# Recognition of EspC by a helical minibinder

The target is EspC, an excreted virulence factor of the type VII (ESX) secretion system, from Streptomyces. Its binding site is a helical surface on which acidic and basic side chains lie among aromatic and aliphatic ones.

Target sequence: MSDIEALLTELSGLRAARPTGPDGVEALLARARSAAGRWADVLYDVRRSAQGQVGPRADAALEVAFRRAEESYVELEIALADCSRGRPGGH

Starting minibinder, 65 residues: SPEEIELAALKGELARVRAQAADTTVKLSDAEDEGAPDEVVDALRAELNGLFDQIEGLHTKMHNV

Here is the predicted structure of the unmutated complex.
């Protein structure tokens, strides 16, 4: 199974997810964060492959796309940490 | 292999810097919500931009392994 097929299957599962309860939402957010990291990796590679082949406006847009993908990962990490927030000893 | 060890270390560092960016993003959001002085907000924005620059640099290193 190709890496691309695995990613597409995971994205389809995320769109279809109907989580129940806080544990289900936490699991969904962890999966979404993982997918966002893989997406940022892809956009970095896309920009690297395009260097020397596109003009300055396209290159700048690809840099912004990469930056926004990394920001998306960071926001998902914030959301996950908030959902996972545990106090020592408790609930 | 030496390459596998280096990539694992870089992935670990990437995760660490992403976590720092998350912490700084929260600090920035809190500062903005509280009406902190412009100097404080600008410093947090500069720190966050530096962290995303570090993230891009780590991708470059991993690409070159």
């Amino acid at each position: 199974m190709s890496d691309i097929e695995a990613l597409l299957t995971e994205l389809s599962g995320l769109r279809a997810a109907r989580p129940t309860g806080p544990d289900g939402v936490e699991a969904l957010l962890a999966r979404a964060r993982s997918a966002a990291g893989r997406w940022a990796d892809v956009l970095y590679d896309v920009r690297r492959s395009a260097q020397g082949q596109v003009g300055p406006r396209a290159d700048a847009a690809l840099e912004v796309a990469f930056r926004r993908a990394e920001e998306s990962y960071v926001e998902l990490e914030i959301a996950l940490a908030d959902c996972s927030r545990g106090r020592p000893g408790g609930h | 292999s030496p390459e596998e060890i280096e990539l694992a270390a870089l992935k670990g560092e990437l995760a660490r810097v992403r976590a720092q960016a998350a912490d700084t993003t929260v600090k920035l959001s809190d500062a903005e919500d509280e009406g902190a002085p412009d100097e404080v907000v600008d410093a947090l924005r500069a720190e966050l931009n530096g962290l995303f620059d570090q993230i891009e640099g780590l991708h470059t290193k991993m690409h070159n392994v």

The binder's first helix meets target Y73, E77 and I78, while its second runs across target Y44, F66 and R67. Both reach target E70. All structures and effects described here are computed, not measured, and real binding may differ.

Each mutant is made from the best design so far, called the incumbent, and compared with it. An edit is carried forward only when its mutant becomes the incumbent.

## I55Y

Binder I55, in the second helix, rests against target E70. Replacing it with tyrosine is predicted to impair binding severely. The mutant cannot be placed reliably on the target, so its contacts are unknown, but the ring is probably too large for the space that isoleucine occupies.

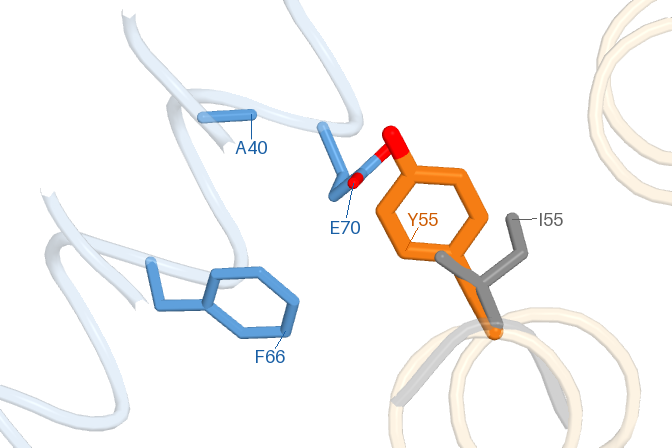
I55Y is laid onto the earlier design's pose, with the old side chain gray, the new one orange and target A40, F66 and E70 blue. Each close-up shows one of several predicted models, with close polar atoms joined by dashes; only those that persist from model to model count as bonds in the text.

## T60E

In the second helix, T60 forms a hydrogen bond with target Y44. Glutamate here is predicted to improve binding, and this mutant becomes the incumbent. E60 only grazes target Y44 and R48. Its longer reach toward R48 may help, though such faint contacts do not fully explain the gain.

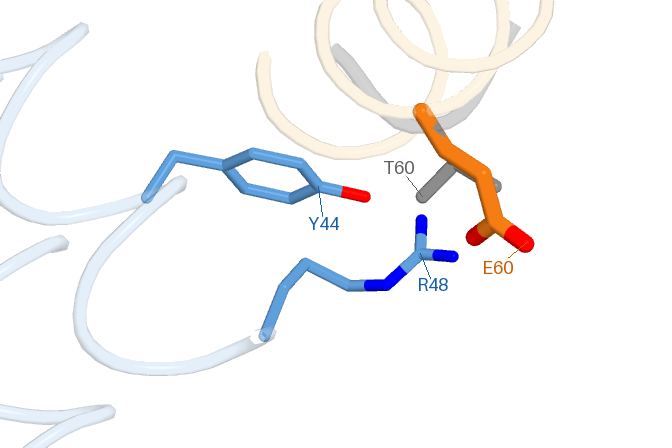
T60E is shown beside target Y44 and R48.

## V26R

Binder V26 lies against target I78 from the first helix. With arginine in its place, binding is predicted to be impaired. The nonpolar contact disappears and the new positive charge sits near target R85, suggesting that a favorable fit has been traded for repulsion.

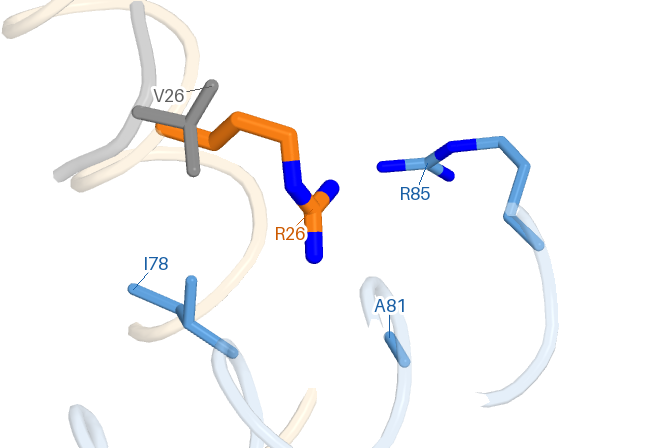
V26R appears with target I78, A81 and R85.

## I55V

Valine shortens binder I55, which touches target E70, by a single carbon. Predicted binding is essentially unchanged, and isoleucine stays. V55 still reaches E70, so the position seems to tolerate a small trim much better than the bulk of tyrosine.

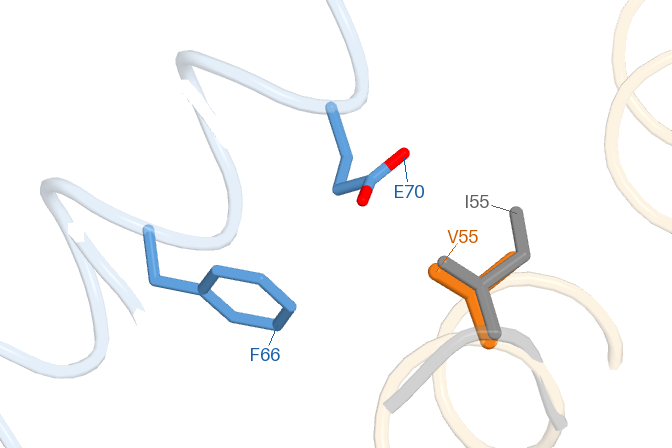
I55V is drawn with target F66 and E70.

## R18Y

From the first helix, R18 makes a salt bridge with target E70 and leans on target Y73. The change to tyrosine is predicted to impair binding.

Y18 lies against target E70, Y73 and V74 but has no charge to pair with the glutamate. Elsewhere, the hydrogen bonds from binder H59 to target E70 and from binder N49 to target R67 are lost, while binder D53 gains a salt bridge to R67. The new contacts apparently cannot make up for the polar pairing lost around E70.

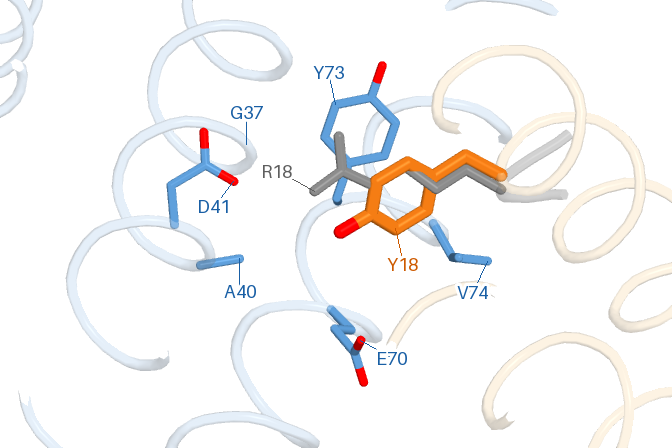
R18Y is shown among target residues including E70, Y73 and V74.

## V26F

This mutant puts phenylalanine in place of the binder valine that meets target I78. The edit is predicted to impair binding greatly. Despite its size, the ring hardly reaches I78, and a new salt bridge between binder D53 and target R67 does not compensate. Taken with V26R, this suggests that the position needs a compact shape and that hydrophobicity alone is insufficient.

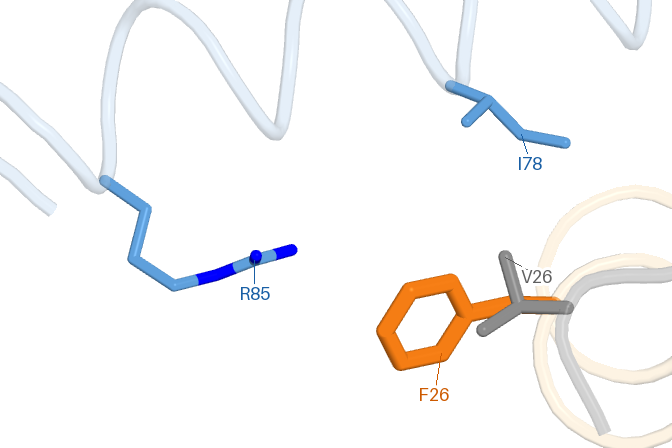
V26F is seen next to target I78 and R85.

## H59L

In the incumbent's second helix, H59 hydrogen-bonds to target D41 and E70 and nestles against target Y44 and F66. Leucine is predicted to impair binding sharply. No dependable arrangement of the complex emerges. Leucine has neither a flat ring nor polar side-chain atoms, and either lack could matter among these aromatic and acidic neighbors.

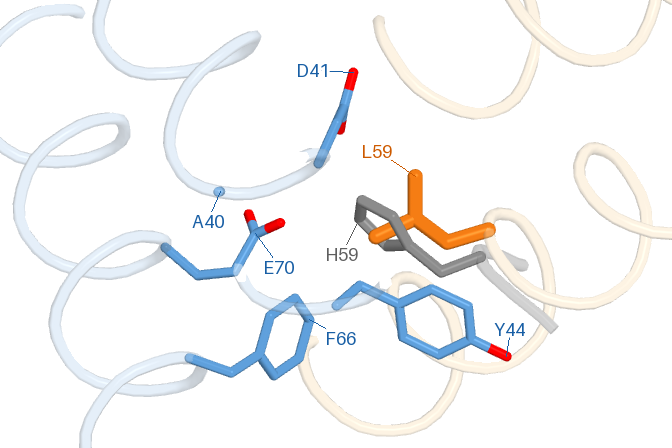
H59L is drawn with target A40, D41, Y44, F66 and E70.

## A22I

The methyl group of binder A22, in the first helix, sits against target E77 and I78. Enlarging it to isoleucine is predicted to impair binding severely, and the binder's placement becomes uncertain. The helices probably approach too closely here to admit a larger, branched side chain.

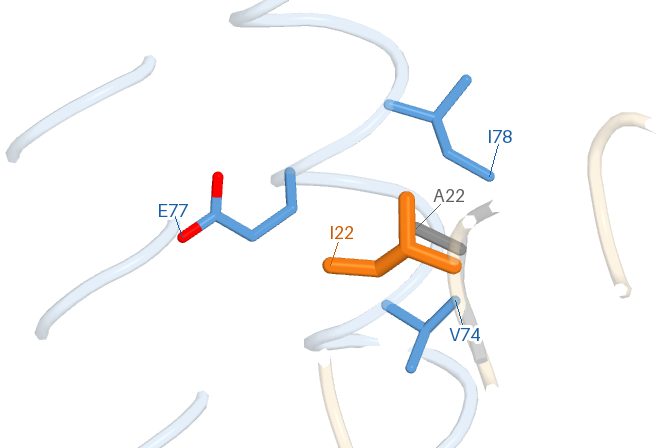
A22I appears beside target V74, E77 and I78.

## E60F

Phenylalanine replaces binder E60, which brushes target Y44 and R48. Binding is predicted to remain about the same, so glutamate is retained. The ring settles against R48. Since a neutral residue does as well as an acidic one, the earlier gain over threonine may owe more to reach than to charge.

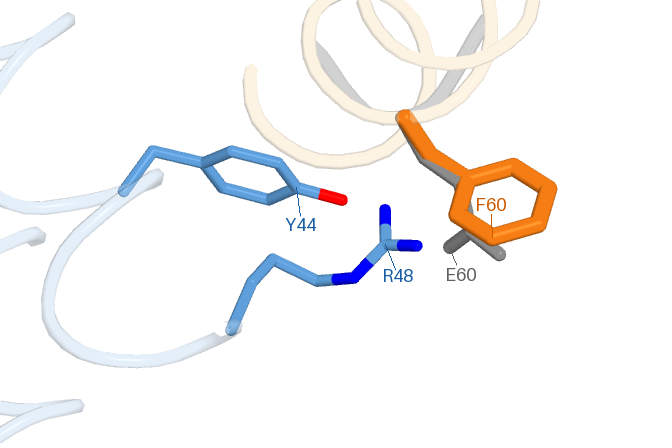
E60F is shown with target Y44 and R48.

## A19Y

Binder A19, in the first helix, makes only glancing contact with target E77. Tyrosine here has little predicted effect on binding and is not adopted. It makes fuller contact with E77, so there appears to be room at this edge of the interface but little reward for filling it.

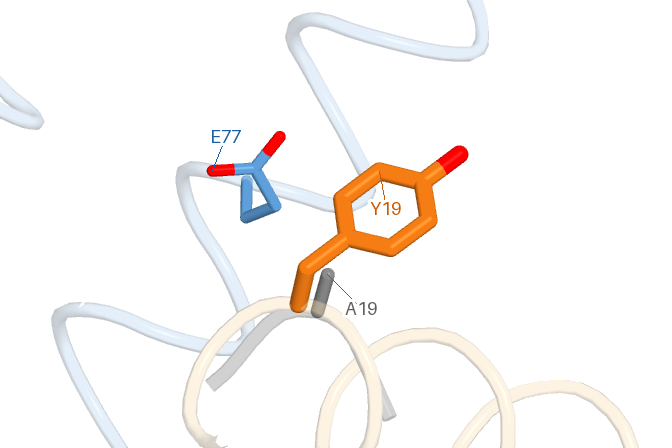
A19Y is pictured next to target E77.

## H59Y

Tyrosine takes the place of binder H59, the residue that links target D41 and E70 while touching Y44 and F66. The edit is predicted to improve binding and joins T60E in the incumbent.

Y59 keeps the hydrogen bonds and the aromatic neighbors, and also presses against target D41. Elsewhere, binder A21 meets target V74, binder E60 settles onto target Y44, and target R67 exchanges its hydrogen bond with binder N49 for a salt bridge with binder D53. Histidine, leucine and tyrosine together suggest a preference for a ring that can hydrogen-bond, with the larger ring perhaps seating the binder better.

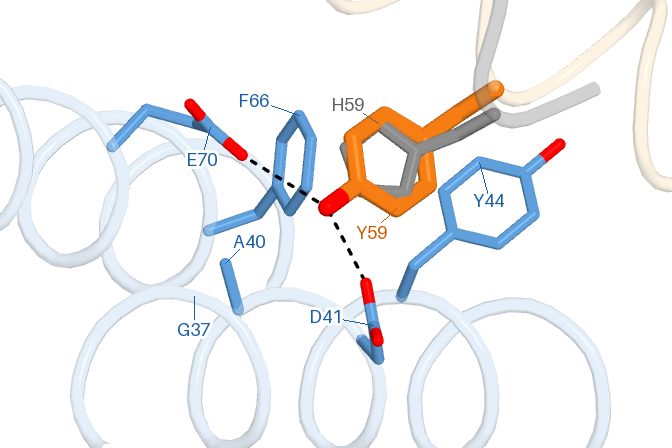
H59Y is shown among target G37, A40, D41, Y44, F66 and E70.

## H63R

Near the end of the second helix, binder H63 touches target Y44 and R48 and hydrogen-bonds to the latter. An arginine at this position is predicted to impair binding. It still contacts the same residues, but the hydrogen bond is gone and its positive charge lies close to that of R48, a likely source of repulsion.

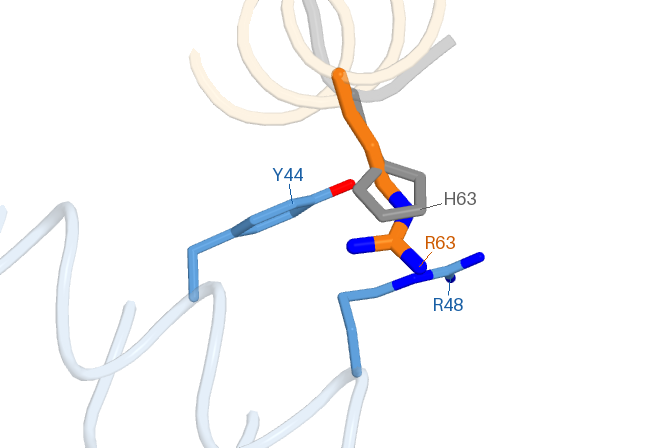
H63R appears with target Y44 and R48.

## S29R

Binder S29, in the first helix, has no consistent contact with the target. Changing it to arginine is predicted to improve binding, and the edit is carried forward with T60E and H59Y. R29 forms a salt bridge with target E75. The long, basic side chain seems to extend the interface to an acid that serine cannot reach.

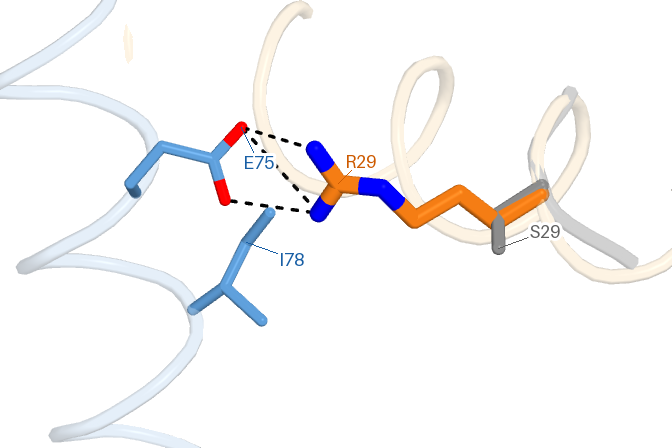
S29R is drawn beside target E75 and I78.

## I55V alongside S29R+H59Y+T60E

Binder I55 still rests on target E70 when valine is tried in this newer incumbent. Predicted binding again holds level, and isoleucine remains. V55 preserves the contact with E70, which suggests that the nearby Y59 has not made isoleucine's extra carbon any more important.

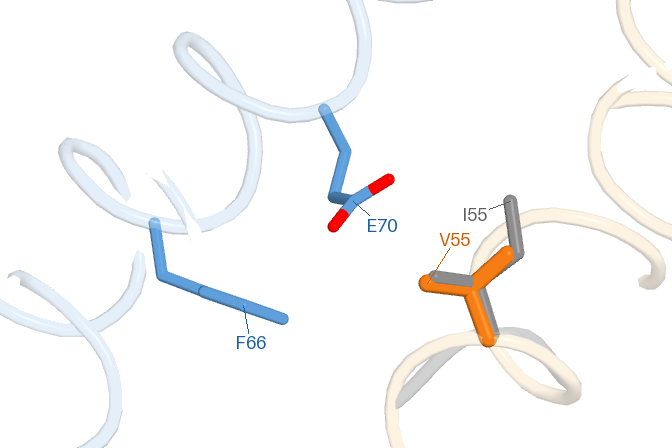
I55V is seen against target F66 and E70.

## A19L

Leucine is substituted for binder A19, at the fringe of target E77. No appreciable change in binding is predicted, and the incumbent stands. Like tyrosine, leucine makes closer contact with E77, but nonpolar surface laid against a glutamate probably contributes little.

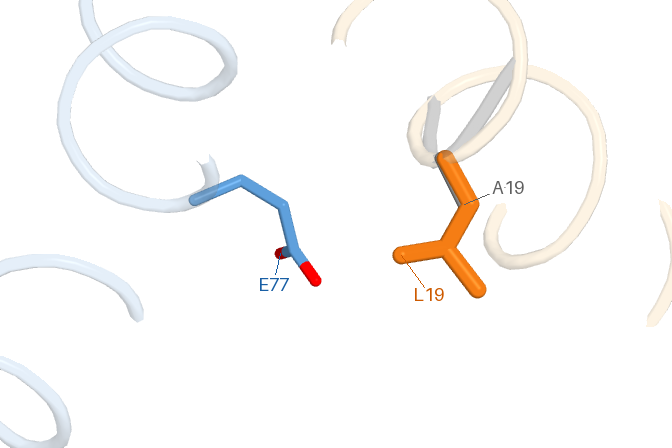
A19L is shown beside target E77.

## N49D

In the second helix, binder N49 now only skims target R67. Aspartate, similar in shape but negatively charged, is predicted to leave binding much as it is, and the edit is not kept. D49 does form a salt bridge with R67. That arginine already pairs with binder D53 in the model of the H59Y mutant, so another acid may have little to add.

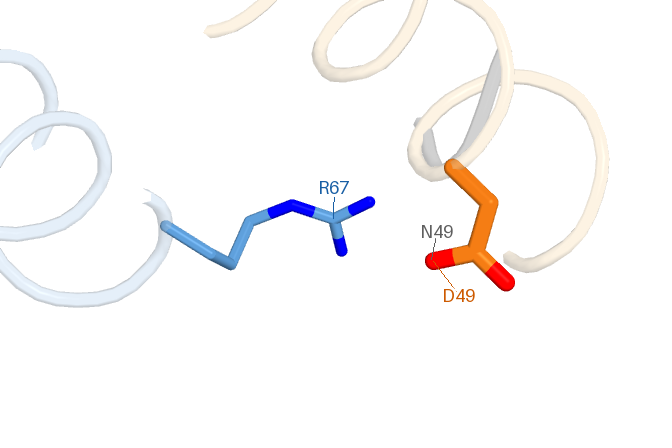
N49D is pictured with target R67.

## H63M

Methionine replaces binder H63, which lies along target Y44 and is hydrogen-bonded to target R48. The mutant is predicted to bind about as well as the incumbent, which keeps its histidine. M63 touches both residues without the hydrogen bond, and binder E60 loses its contact with Y44. The bond therefore looks dispensable, making charge the likelier problem in H63R.

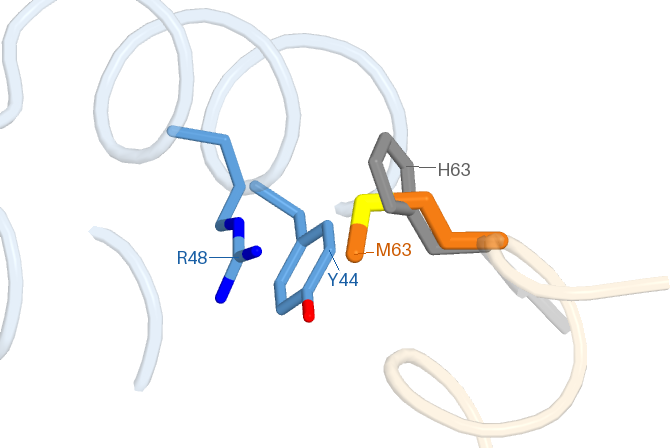
H63M is drawn next to target Y44 and R48.

## E56V

Binder E56, in the second helix, forms a salt bridge with target R47 and touches target F66, but also lies near the like charge of target E63. Valine makes little difference to predicted binding and is not carried forward. V56 retains the contact with F66, which binder I55 now shares. Losing an attraction and a repulsion together may roughly cancel out.

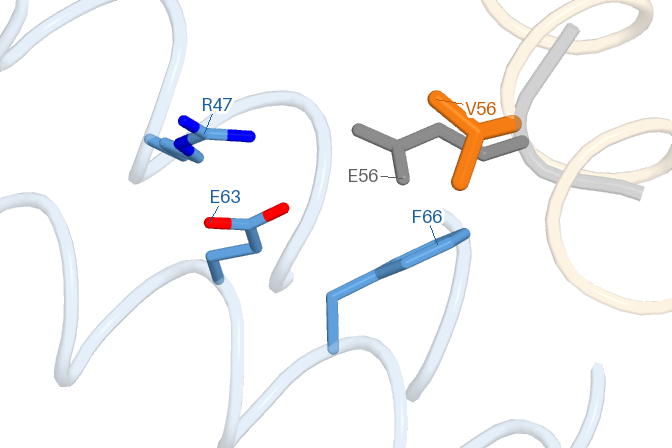
E56V appears among target R47, E63 and F66.

## S29R+H59Y+T60E

The best design overall carries S29R+H59Y+T60E. Together these edits are predicted to improve binding greatly over the starting design, and the interface is modelled with confidence.

Final sequence: SPEEIELAALKGELARVRAQAADTTVKLRDAEDEGAPDEVVDALRAELNGLFDQIEGLYEKMHNV

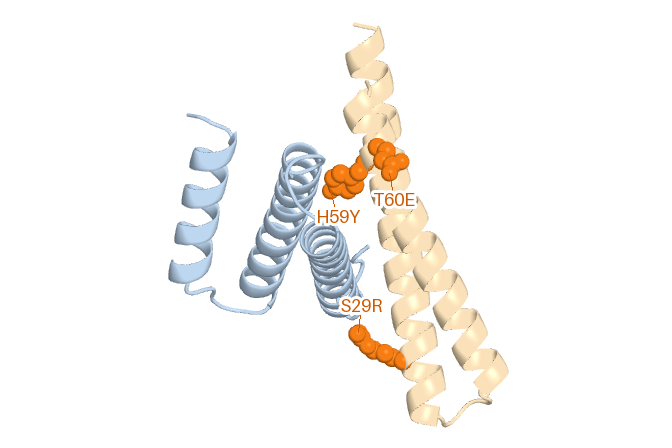
The whole final complex has the target in pale blue and the binder in pale orange, with the side chains changed by S29R+H59Y+T60E as orange spheres.

## What EspC wants from a binder

The predictions favor polar partners around target E70. Binder position 18 does better with a salt-bridging arginine than with tyrosine. Position 59 favors a ring that can hydrogen-bond to target D41 and E70 while lying against Y44 and F66, with tyrosine the best residue tried and leucine the poorest. Binder F52 spans target R67, E70, E71 and V74, although no mutant tests its contribution.

Close contacts favor modest nonpolar side chains on the binder: alanine at 22 and valine at 26, which join T25 against target I78, and isoleucine or valine at 55. Toward the ends of the site, the predictions favor arginine at binder position 29 to reach target E75, and glutamate or phenylalanine at 60 near target R48. Histidine and methionine serve similarly at binder position 63, while positions 19, 49 and 56 accept the edits tried without benefit.

The changes to avoid, by these predictions, are added bulk at binder positions 22, 26 and 55, loss of the polar contacts with target E70, and positive charge at binder positions 26 and 63, where it faces target R85 and R48 respectively.